Designing a minibinder for an IPExxxVDY family protein

A phenylalanine stands out from a strand of the target, an IPExxxVDY family protein from Bacteroidota, offering an aromatic ring among small, polar and charged neighbours. Facing this surface is a three-helix minibinder of 78 residues. Every structure and binding effect described here is computed, and none is measured.

Target sequence: MRFRASFCDPFQPEIIELKGITTAAEALSFFQQVPWLNYLERMAGASHDAIFYAPSFEVENQANQHGLSISVAGEPQEYEFYVFYKRPKKVRKLFGLVEVLHPNYLSEIHGQTLQEAGEYLNALLRNDLDYLTTRVP

Starting binder sequence: SKEERKNALYAWLQEQKSKVKGTGYATALDSRRVLILGGELTRLFEDPPTTEEDFDDLLQRYDDFLAEFYARVEEAKQ

The predicted pose of the binder on its target:
């Protein structure tokens, strides 16, 4: 399976495309190497106007366009992860008479630990869609 | 144009960030949530789906957060 990835660096306005990441192992390695706490410490000491984003890692499976965006918020001593699940989804309208495809349907769960965020990422990387749809419907 | 719309989105996000902080009632988590939702809106705008519903849904979640936050601010002032 091939993946596409990007990173939101809090101190840069442009979203960074991670062209060197294409495999599950590369995506997991990058996620594990993100200095989440260091970003939170640096953001706490930075001017409000110098911060563009929360630190955020996004991965998409190129075979089916299912993806996750994983972000952290808070302080070094008190923080949580946010996980956004993005995927094509048919949504019914007009009392079920019409189906519309949302090519990037987005759901979210917050209050997650780093370990829990890693579990969602591993589920995406093994294409375990039942896990993702059950946990982030 | 798309560039003008991107600049308008960016300006609006910075305005919301400043307004939330300017109340004096934002926790660090409140401030970070503004940044998280803004980042996701920016991603969705730059690589948009074929329909506007996905963007509007996320914008609605951003507005829902702001409404809940400002309600907390008003309650705290009483």
């Amino acid at each position: 399976m091939r993946f596409r990835a990007s990173f939101c660096d809090p101190f840069q306005p442009e979203i960074i495309e991670l062209k060197g990441i294409t495999t599950a192992a590369e995506a997991l390695s990058f996620f594990q190497q993100v200095p989440w706490l260091n970003y939170l410490e640096r953001m706490a000491g930075a001017s409000h106007d110098a911060i563009f984003y929360a630190p955020s890692f996004e991965v998409e499976n190129q075979a089916n366009q299912h993806g996750l965006s994983i972000s952290v918020a808070g302080e070094p001593q008190e923080y949580e992860f946010y996980v956004f699940y993005k995927r094509p989804k048919k949504v019914r309208k007009l009392f079920g008479l019409v189906e519309v495809l949302h090519p990037n349907y987005l759901s979210e769960i917050h209050g997650q630990t780093l370990q829990e965020a890693g579990e969602y990422l591993n589920a995406l990387l093994r294409n375990d869609l039942d896990y993702l749809t059950t946990r982030v419907p | 144009s798309k560039e003008e719309r991107k600049n308008a989105l960016y300006a609006w996000l910075q305005e919301q960030k400043s307004k939330v902080k300017g109340t004096g009632y934002a926790t660090a988590l409140d401030s970070r949530r503004v940044l998280i939702l803004g980042g996701e809106l920016t991603r969705l705008f730059e690589d948009p789906p074929t329909t506007e519903e996905d963007f509007d849904d996320l914008l609605q979640r951003y507005d829902d957060f702001l409404a809940e936050f400002y309600a907390r601010v008003e309650e705290a002032k009483q």

Each trial makes a mutation in the working design, meaning the best binder so far, and is judged against it.

Trial 1. What happens if we change alanine 28 to methionine in the binder's second helix? Result: Predicted binding is weaker. Alanine rests against the target's Glu75, whereas the methionine variant cannot be placed reliably on the target. The longer side chain may be hard to fit, but there are no dependable contacts to confirm this.

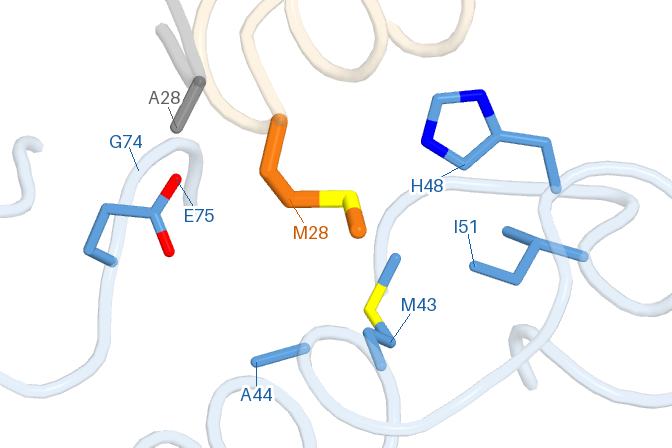
Alanine 28 to methionine, with the old side chain gray, the new one orange and target residues, including Gly74 and Glu75, blue. Each close-up shows one of several predicted models, with close polar atoms joined by dashes; some don't hold up in repeat predictions, and the text doesn't count them.

Trial 2. How does lysine 17 to serine fare in the first helix? Result: The mutation is predicted to impair binding. Lysine lies against target His48 and hydrogen bonds to the backbone of His48 and Ile51. Serine yields no trustworthy arrangement of the complex, so the cause stays uncertain, and the starting design stands.

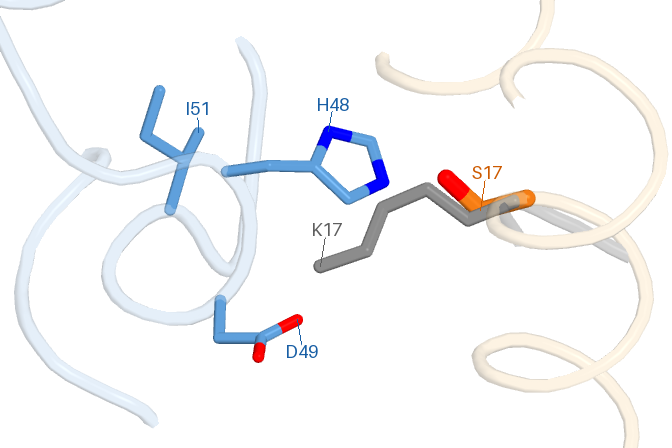
Lysine 17 to serine, overlaid on the earlier pose beside target His48, Asp49 and Ile51.

Trial 3. What about proline 49 to arginine, in the loop between the second and third helices? Result: Predicted binding is much stronger. Proline only grazes target Pro103 and Asn104, while arginine forms a salt bridge with target Glu60 and leans on Gln65, despite the nearby positive charges of Arg4 and Lys86. Among other shifts, target Lys86 trades binder Glu40 for Asp47 as its partner, and binder Arg33 loses its salt bridge to target Glu108. Better anchoring of the loop probably outweighs the costs, and Arg49 joins the working design.

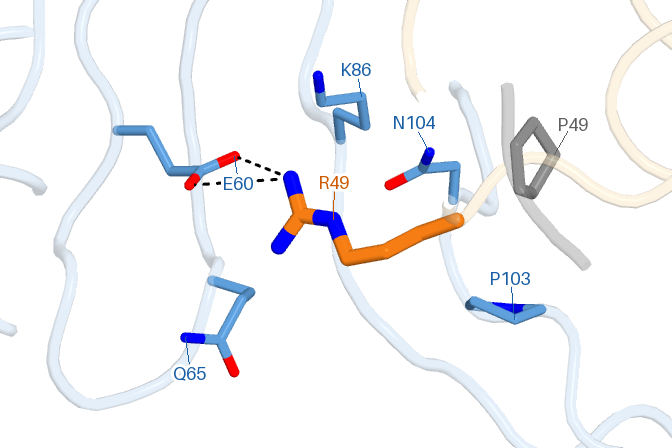
Proline 49 to arginine, with target Glu60, Gln65, Lys86, Pro103 and Asn104.

Trial 4. What follows from aspartate 54 to proline in the third helix? Result: This is predicted to impair binding severely. Aspartate touches target Asn104 and hydrogen bonds to its backbone; proline merely sits against target His102. Its ring cannot supply that bond and may also strain the helix.

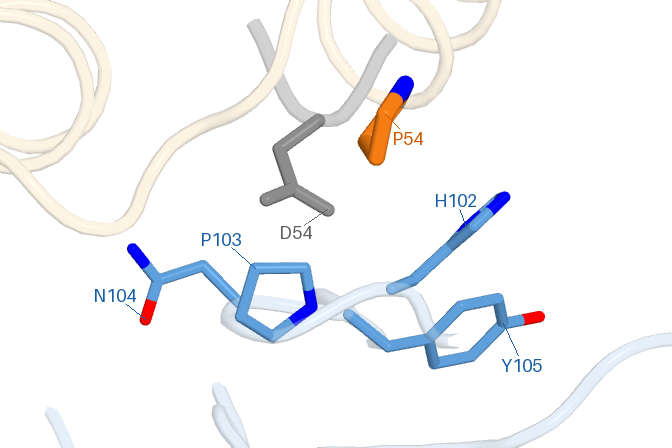
Aspartate 54 to proline, beside target His102, Pro103 and Asn104.

Trial 5. Suppose we change arginine 32 to methionine in the second helix: what then? Result: Predicted binding is far weaker. Arginine lies across target Met43, Ala73 and Gly74, but the variant finds no reliable placement. Although those neighbours are nonpolar, a long hydrophobic side chain seems a poor substitute.

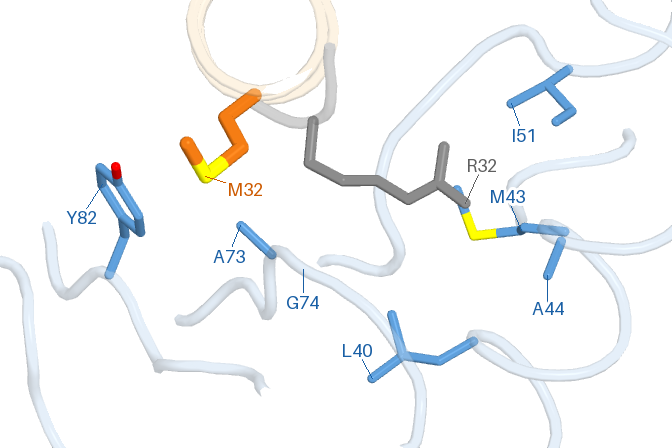
Arginine 32 to methionine, overlaid on the earlier pose near target Met43, Ala73 and Gly74.

Trial 6. What does threonine 51 to tyrosine do in the loop before the third helix? Result: Predicted binding is about the same. Tyrosine keeps threonine's contact with target Pro103, reaches His102 and hydrogen bonds to the Leu101 backbone. Binder Arg43 and Asp54 lose their bonds to the target backbone, perhaps cancelling the gain, and threonine stays.

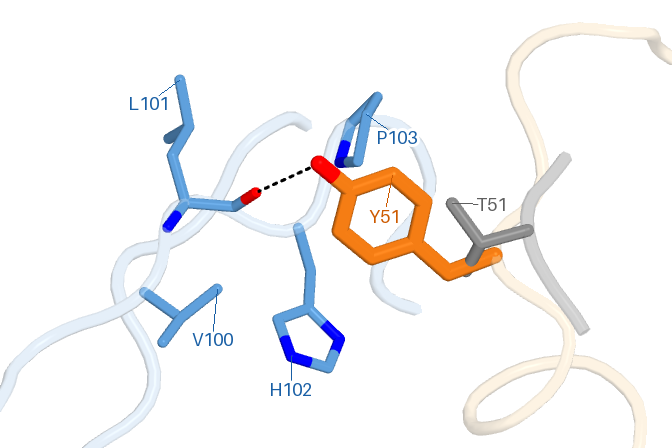
Threonine 51 to tyrosine, with target Leu101, His102 and Pro103.

Trial 7. Back in the second helix, how does arginine 32 to leucine compare? Result: Leucine is predicted to impair binding. Of arginine's target partners it keeps only Ala73, and other binder residues lose contacts with target His48 and Glu75. A branched hydrophobic side chain may shift how this end of the binder sits.

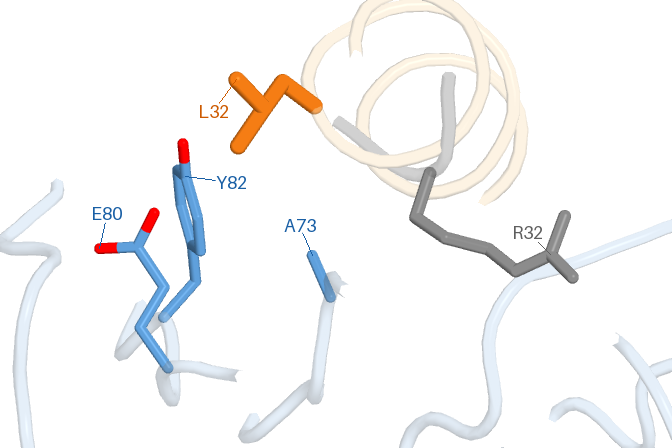
Arginine 32 to leucine, with the old binder overlaid on the new pose near target Ala73, Glu80 and Tyr82.

Trial 8. What would you expect from lysine 17 to arginine in the first helix? Result: There is little change in predicted binding. Arginine gives up lysine's backbone hydrogen bonds and only brushes target Ile51 and Phe52. Compensation may come from binder Tyr10 bonding to the target's Pro13 backbone and binder Arg33 pairing with target Glu108. Lysine is retained.

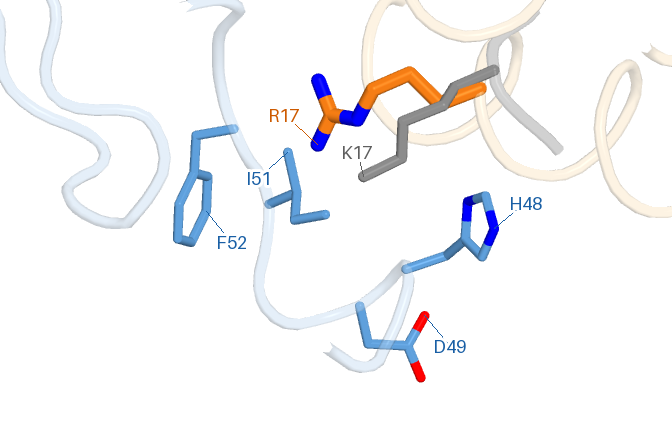
Lysine 17 to arginine, near target His48, Ile51 and Phe52.

Trial 9. And tyrosine 10 to lysine, earlier in that helix? Result: The mutation is predicted to improve binding. Tyrosine scarcely reaches target Phe52 in the working design, whereas lysine forms a salt bridge with target Glu14. Binder Arg33 also regains its bridge to target Glu108. A complementary charge appears more useful here than a loosely engaged ring, and Lys10 is carried forward.

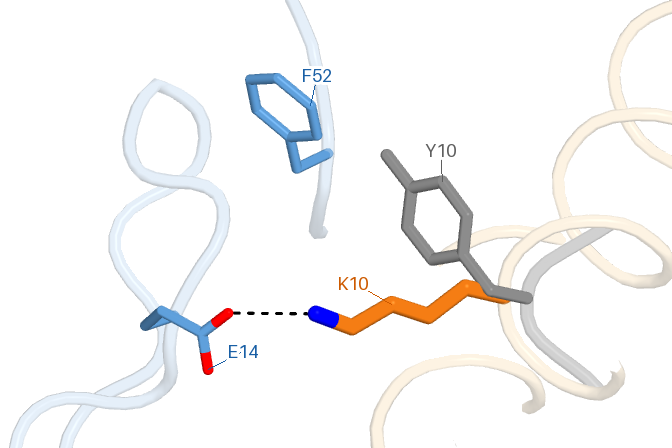
Tyrosine 10 to lysine, with target Glu14 and Phe52.

Trial 10. Where does arginine 32 to serine, in the second helix, take us? Result: Predicted binding is far stronger. Serine lets go of target Met43, stays against Ala73 and hydrogen bonds to the Gly74 backbone, while binder Arg33 gains a hydrogen bond to target His110. A small hydroxyl-bearing side chain plausibly fits close to the target and satisfies its exposed backbone. Ser32 enters the working design.

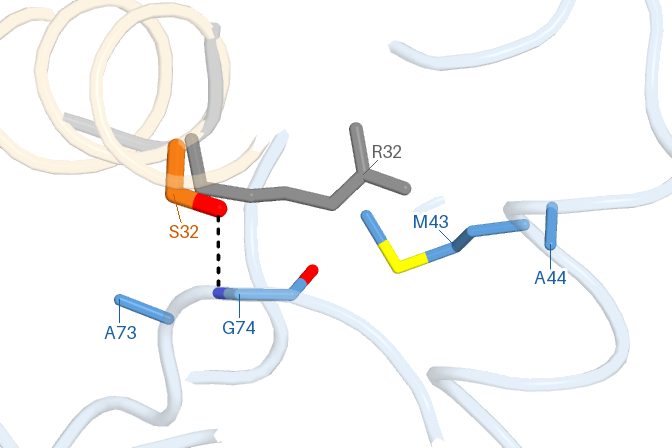
Arginine 32 to serine, with target Met43, Ala73 and Gly74.

Trial 11. What comes of aspartate 54 to asparagine in the third helix? Result: Predicted binding holds roughly steady. Asparagine loses the hydrogen bond to target His102 but still touches it, adds contact with Pro103 and preserves the bond to the Asn104 backbone. That backbone bond may matter more than the negative charge. Aspartate remains.

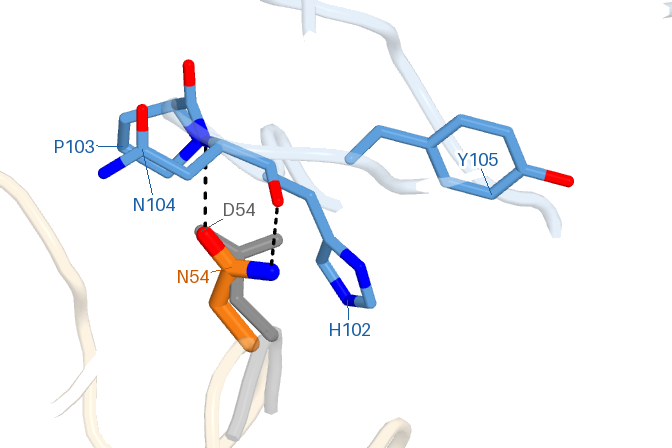
Aspartate 54 to asparagine, beside target His102, Pro103 and Asn104.

Trial 12. How does the design respond to serine 18 to aspartate in the first helix? Result: Predicted binding is essentially unchanged. Serine hardly meets target His48; aspartate hydrogen bonds to it but also approaches the negative charge of target Asp49. Attraction and repulsion may balance, and the mutation is set aside.

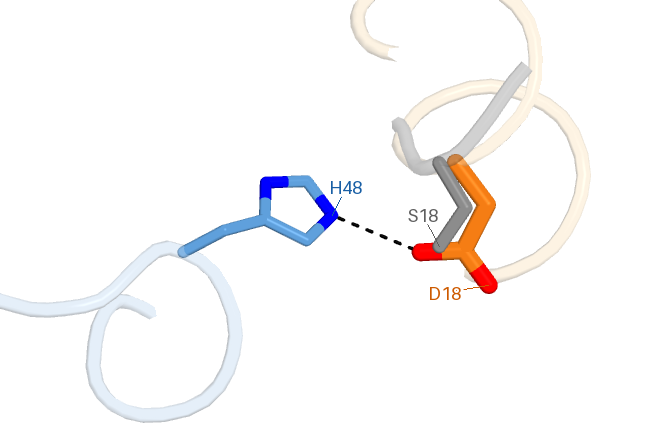
Serine 18 to aspartate, next to target His48.

Trial 13. What is the effect of arginine 33 to lysine in the second helix? Result: The two are predicted to bind similarly. Arginine touches target Tyr82, pairs with Glu108 and hydrogen bonds to His110, while lysine only skims Tyr82 and Glu108. The contacts do not explain why this costs so little. Arginine is kept.

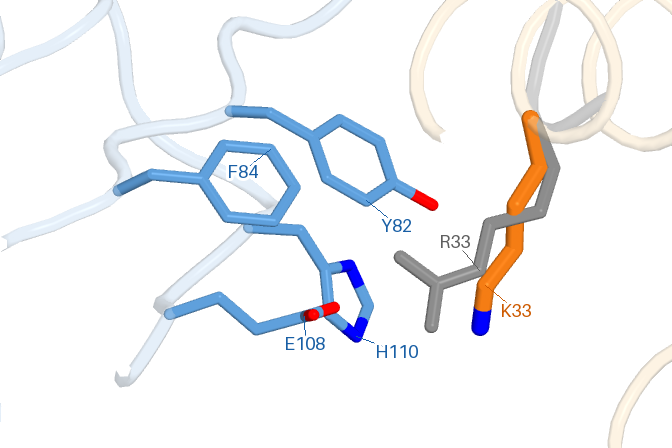
Arginine 33 to lysine, with target Tyr82, Glu108 and His110.

Trial 14. With binder Lys10 and Ser32 in place, what does aspartate 54 to proline do? Result: Predicted binding is weaker, though the drop is smaller than before. Proline touches target Asn104 but loses the hydrogen bonds to its backbone and to His102. Binder Ile36 also parts from target Ala73, and binder Leu37 from target Phe84, suggesting that the disturbance spreads beyond the third helix.

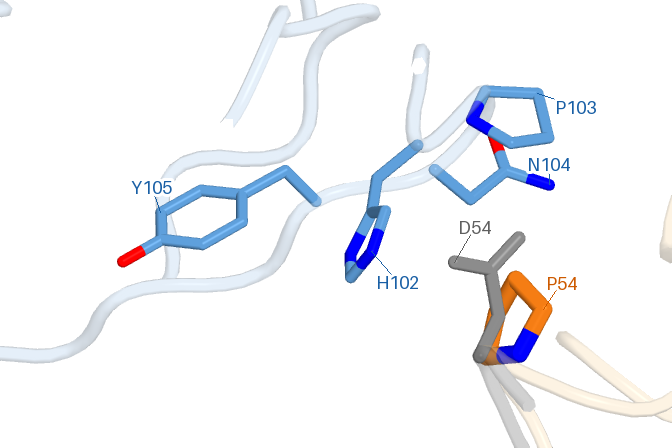
Aspartate 54 to proline, with target His102, Pro103, Asn104 and Tyr105.

Trial 15. What if we change lysine 17 to asparagine in the first helix? Result: Predicted binding hardly moves. Asparagine drops the bonds to target His48 and Ile51 and sits at the fringe of Ile51 and Phe52, while binder Lys10 gains a bond to the target's Pro13 backbone. Lys17 stays, but its bonds seem dispensable here; serine may have fared worse because the starting design had less support elsewhere.

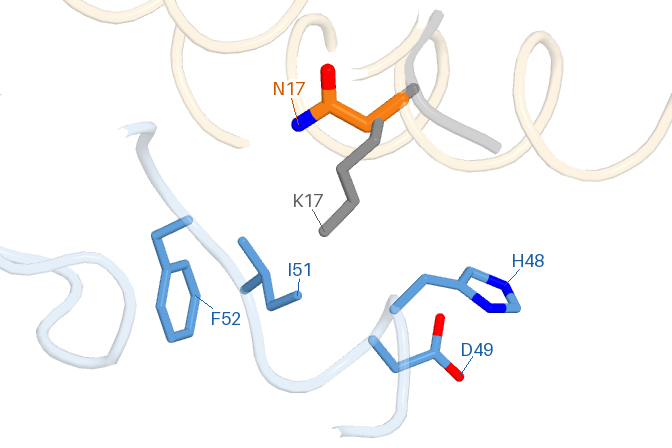
Lysine 17 to asparagine, near target His48, Ile51 and Phe52.

Trial 16. How does leucine 29 to histidine play out in the second helix? Result: No clear change in binding is predicted. Leucine rests on target Ala73 and Glu80, whereas histidine hydrogen bonds to Glu80 and Tyr82. Binder Ala28 and Arg33 lose their respective contacts with target Glu75 and His110, which may make this an even trade. Leucine remains.

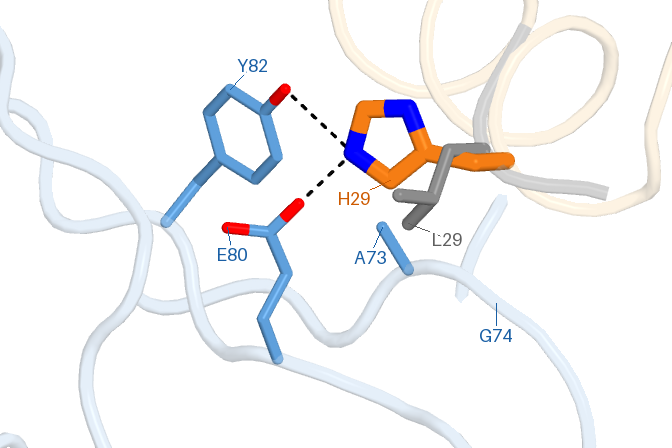
Leucine 29 to histidine, with target Ala73, Glu80 and Tyr82.

Trial 17. What about arginine 61 to asparagine in the third helix? Result: Predicted binding stays level. Arginine bonds to the backbone of target Leu106 and forms a salt bridge with Glu108; asparagine simply hydrogen bonds to Glu108. A neutral polar partner apparently suffices, though the working design keeps arginine.

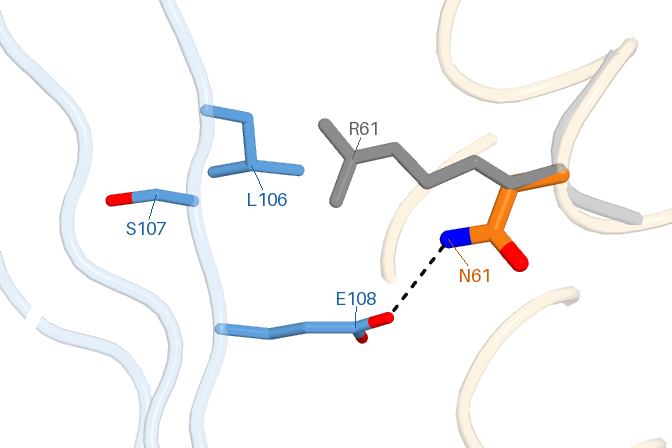
Arginine 61 to asparagine, beside target Leu106, Ser107 and Glu108.

Trial 18. What do you expect of leucine 58 to proline in the same helix? Result: Predicted binding is much as before. Both side chains nestle against target Leu106, and target Lys93 switches its salt bridge from binder Glu53 to Asp56. Proline usually destabilizes a helix, so the tolerance is surprising, although the preserved nonpolar contact may help. It is not adopted.

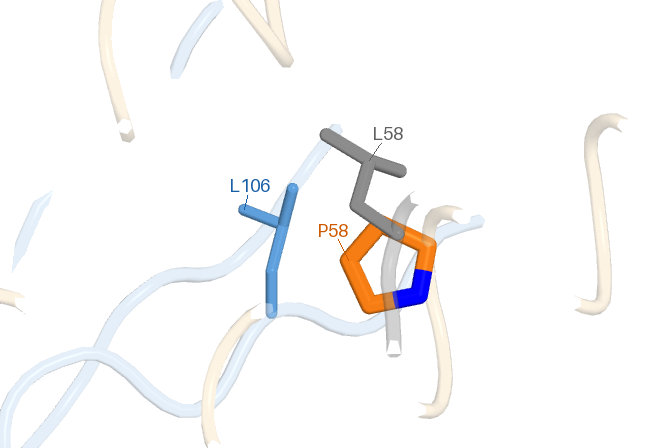
Leucine 58 to proline, next to target Leu106.

Trial 19. What happens with serine 32 to leucine in the second helix? Result: The mutation is predicted to impair binding greatly. Leucine spreads over target Met43, Ala54, Ala73 and Gly74 but cannot make serine's backbone hydrogen bond. Binder Ala28 loses contact with target Gly74, and binder Arg33 its bond to target His110. Since leucine and methionine also trail the larger arginine, polarity probably matters here as well as size.

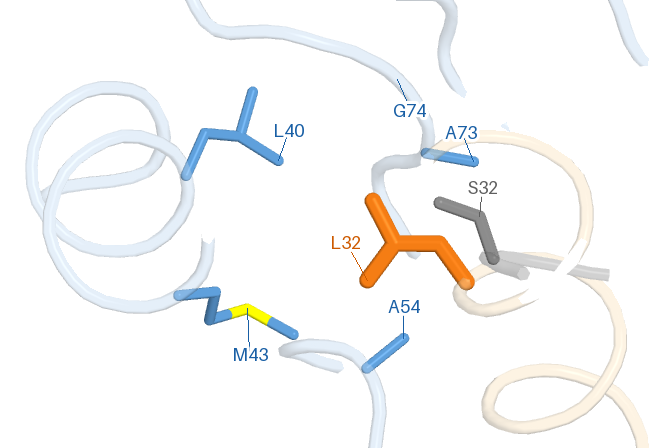
Serine 32 to leucine, with target Met43, Ala54, Ala73 and Gly74.

The best design overall is that of trial 10, combining proline 49 to arginine, tyrosine 10 to lysine and arginine 32 to serine. Its predicted binding is far stronger than that of the starting design, and its interface is modelled with confidence.

Final binder sequence: SKEERKNALKAWLQEQKSKVKGTGYATALDSSRVLILGGELTRLFEDPRTTEEDFDDLLQRYDDFLAEFYARVEEAKQ

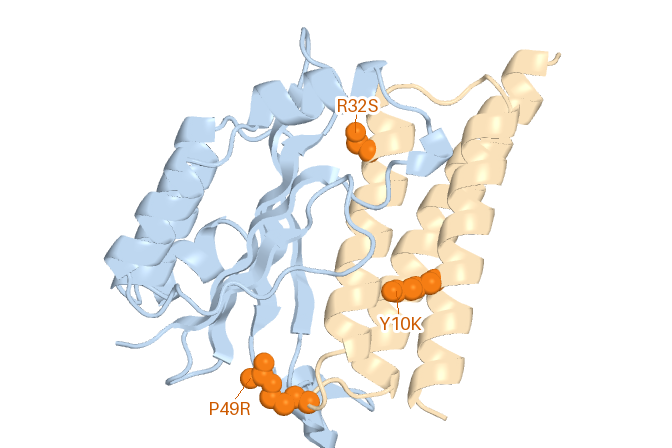
The whole final complex, with the target pale blue, the binder pale orange and side chains that differ from the start as orange spheres.

So what does this target want from a binder? In the model, the second helix carries the centre of the interface. Hydrophobic Ile36 and Leu37 cover the target's Phe84, and binder Leu35 meets target Ile51, Tyr53 and Ala54. Further along, binder Arg43 hydrogen bonds to target Ser6, Ser56 and Ser69 and pairs with Glu58. These binder positions are not varied, so their importance is inferred from contacts alone.

Around that centre, the predictions favor a small polar side chain at binder position 32 for the target's Gly74 backbone, arginine at 49 for target Glu60, and lysine at 10 for target Glu14. At binder position 54 they favor aspartate or asparagine, either of which bonds to the target's Asn104 backbone. They disfavor leucine or methionine at 32 and proline at 54, along with methionine at 28 and serine at 17 in the starting design. They also give little reward for a new hydrogen bond that comes with lost contacts elsewhere or a nearby like charge.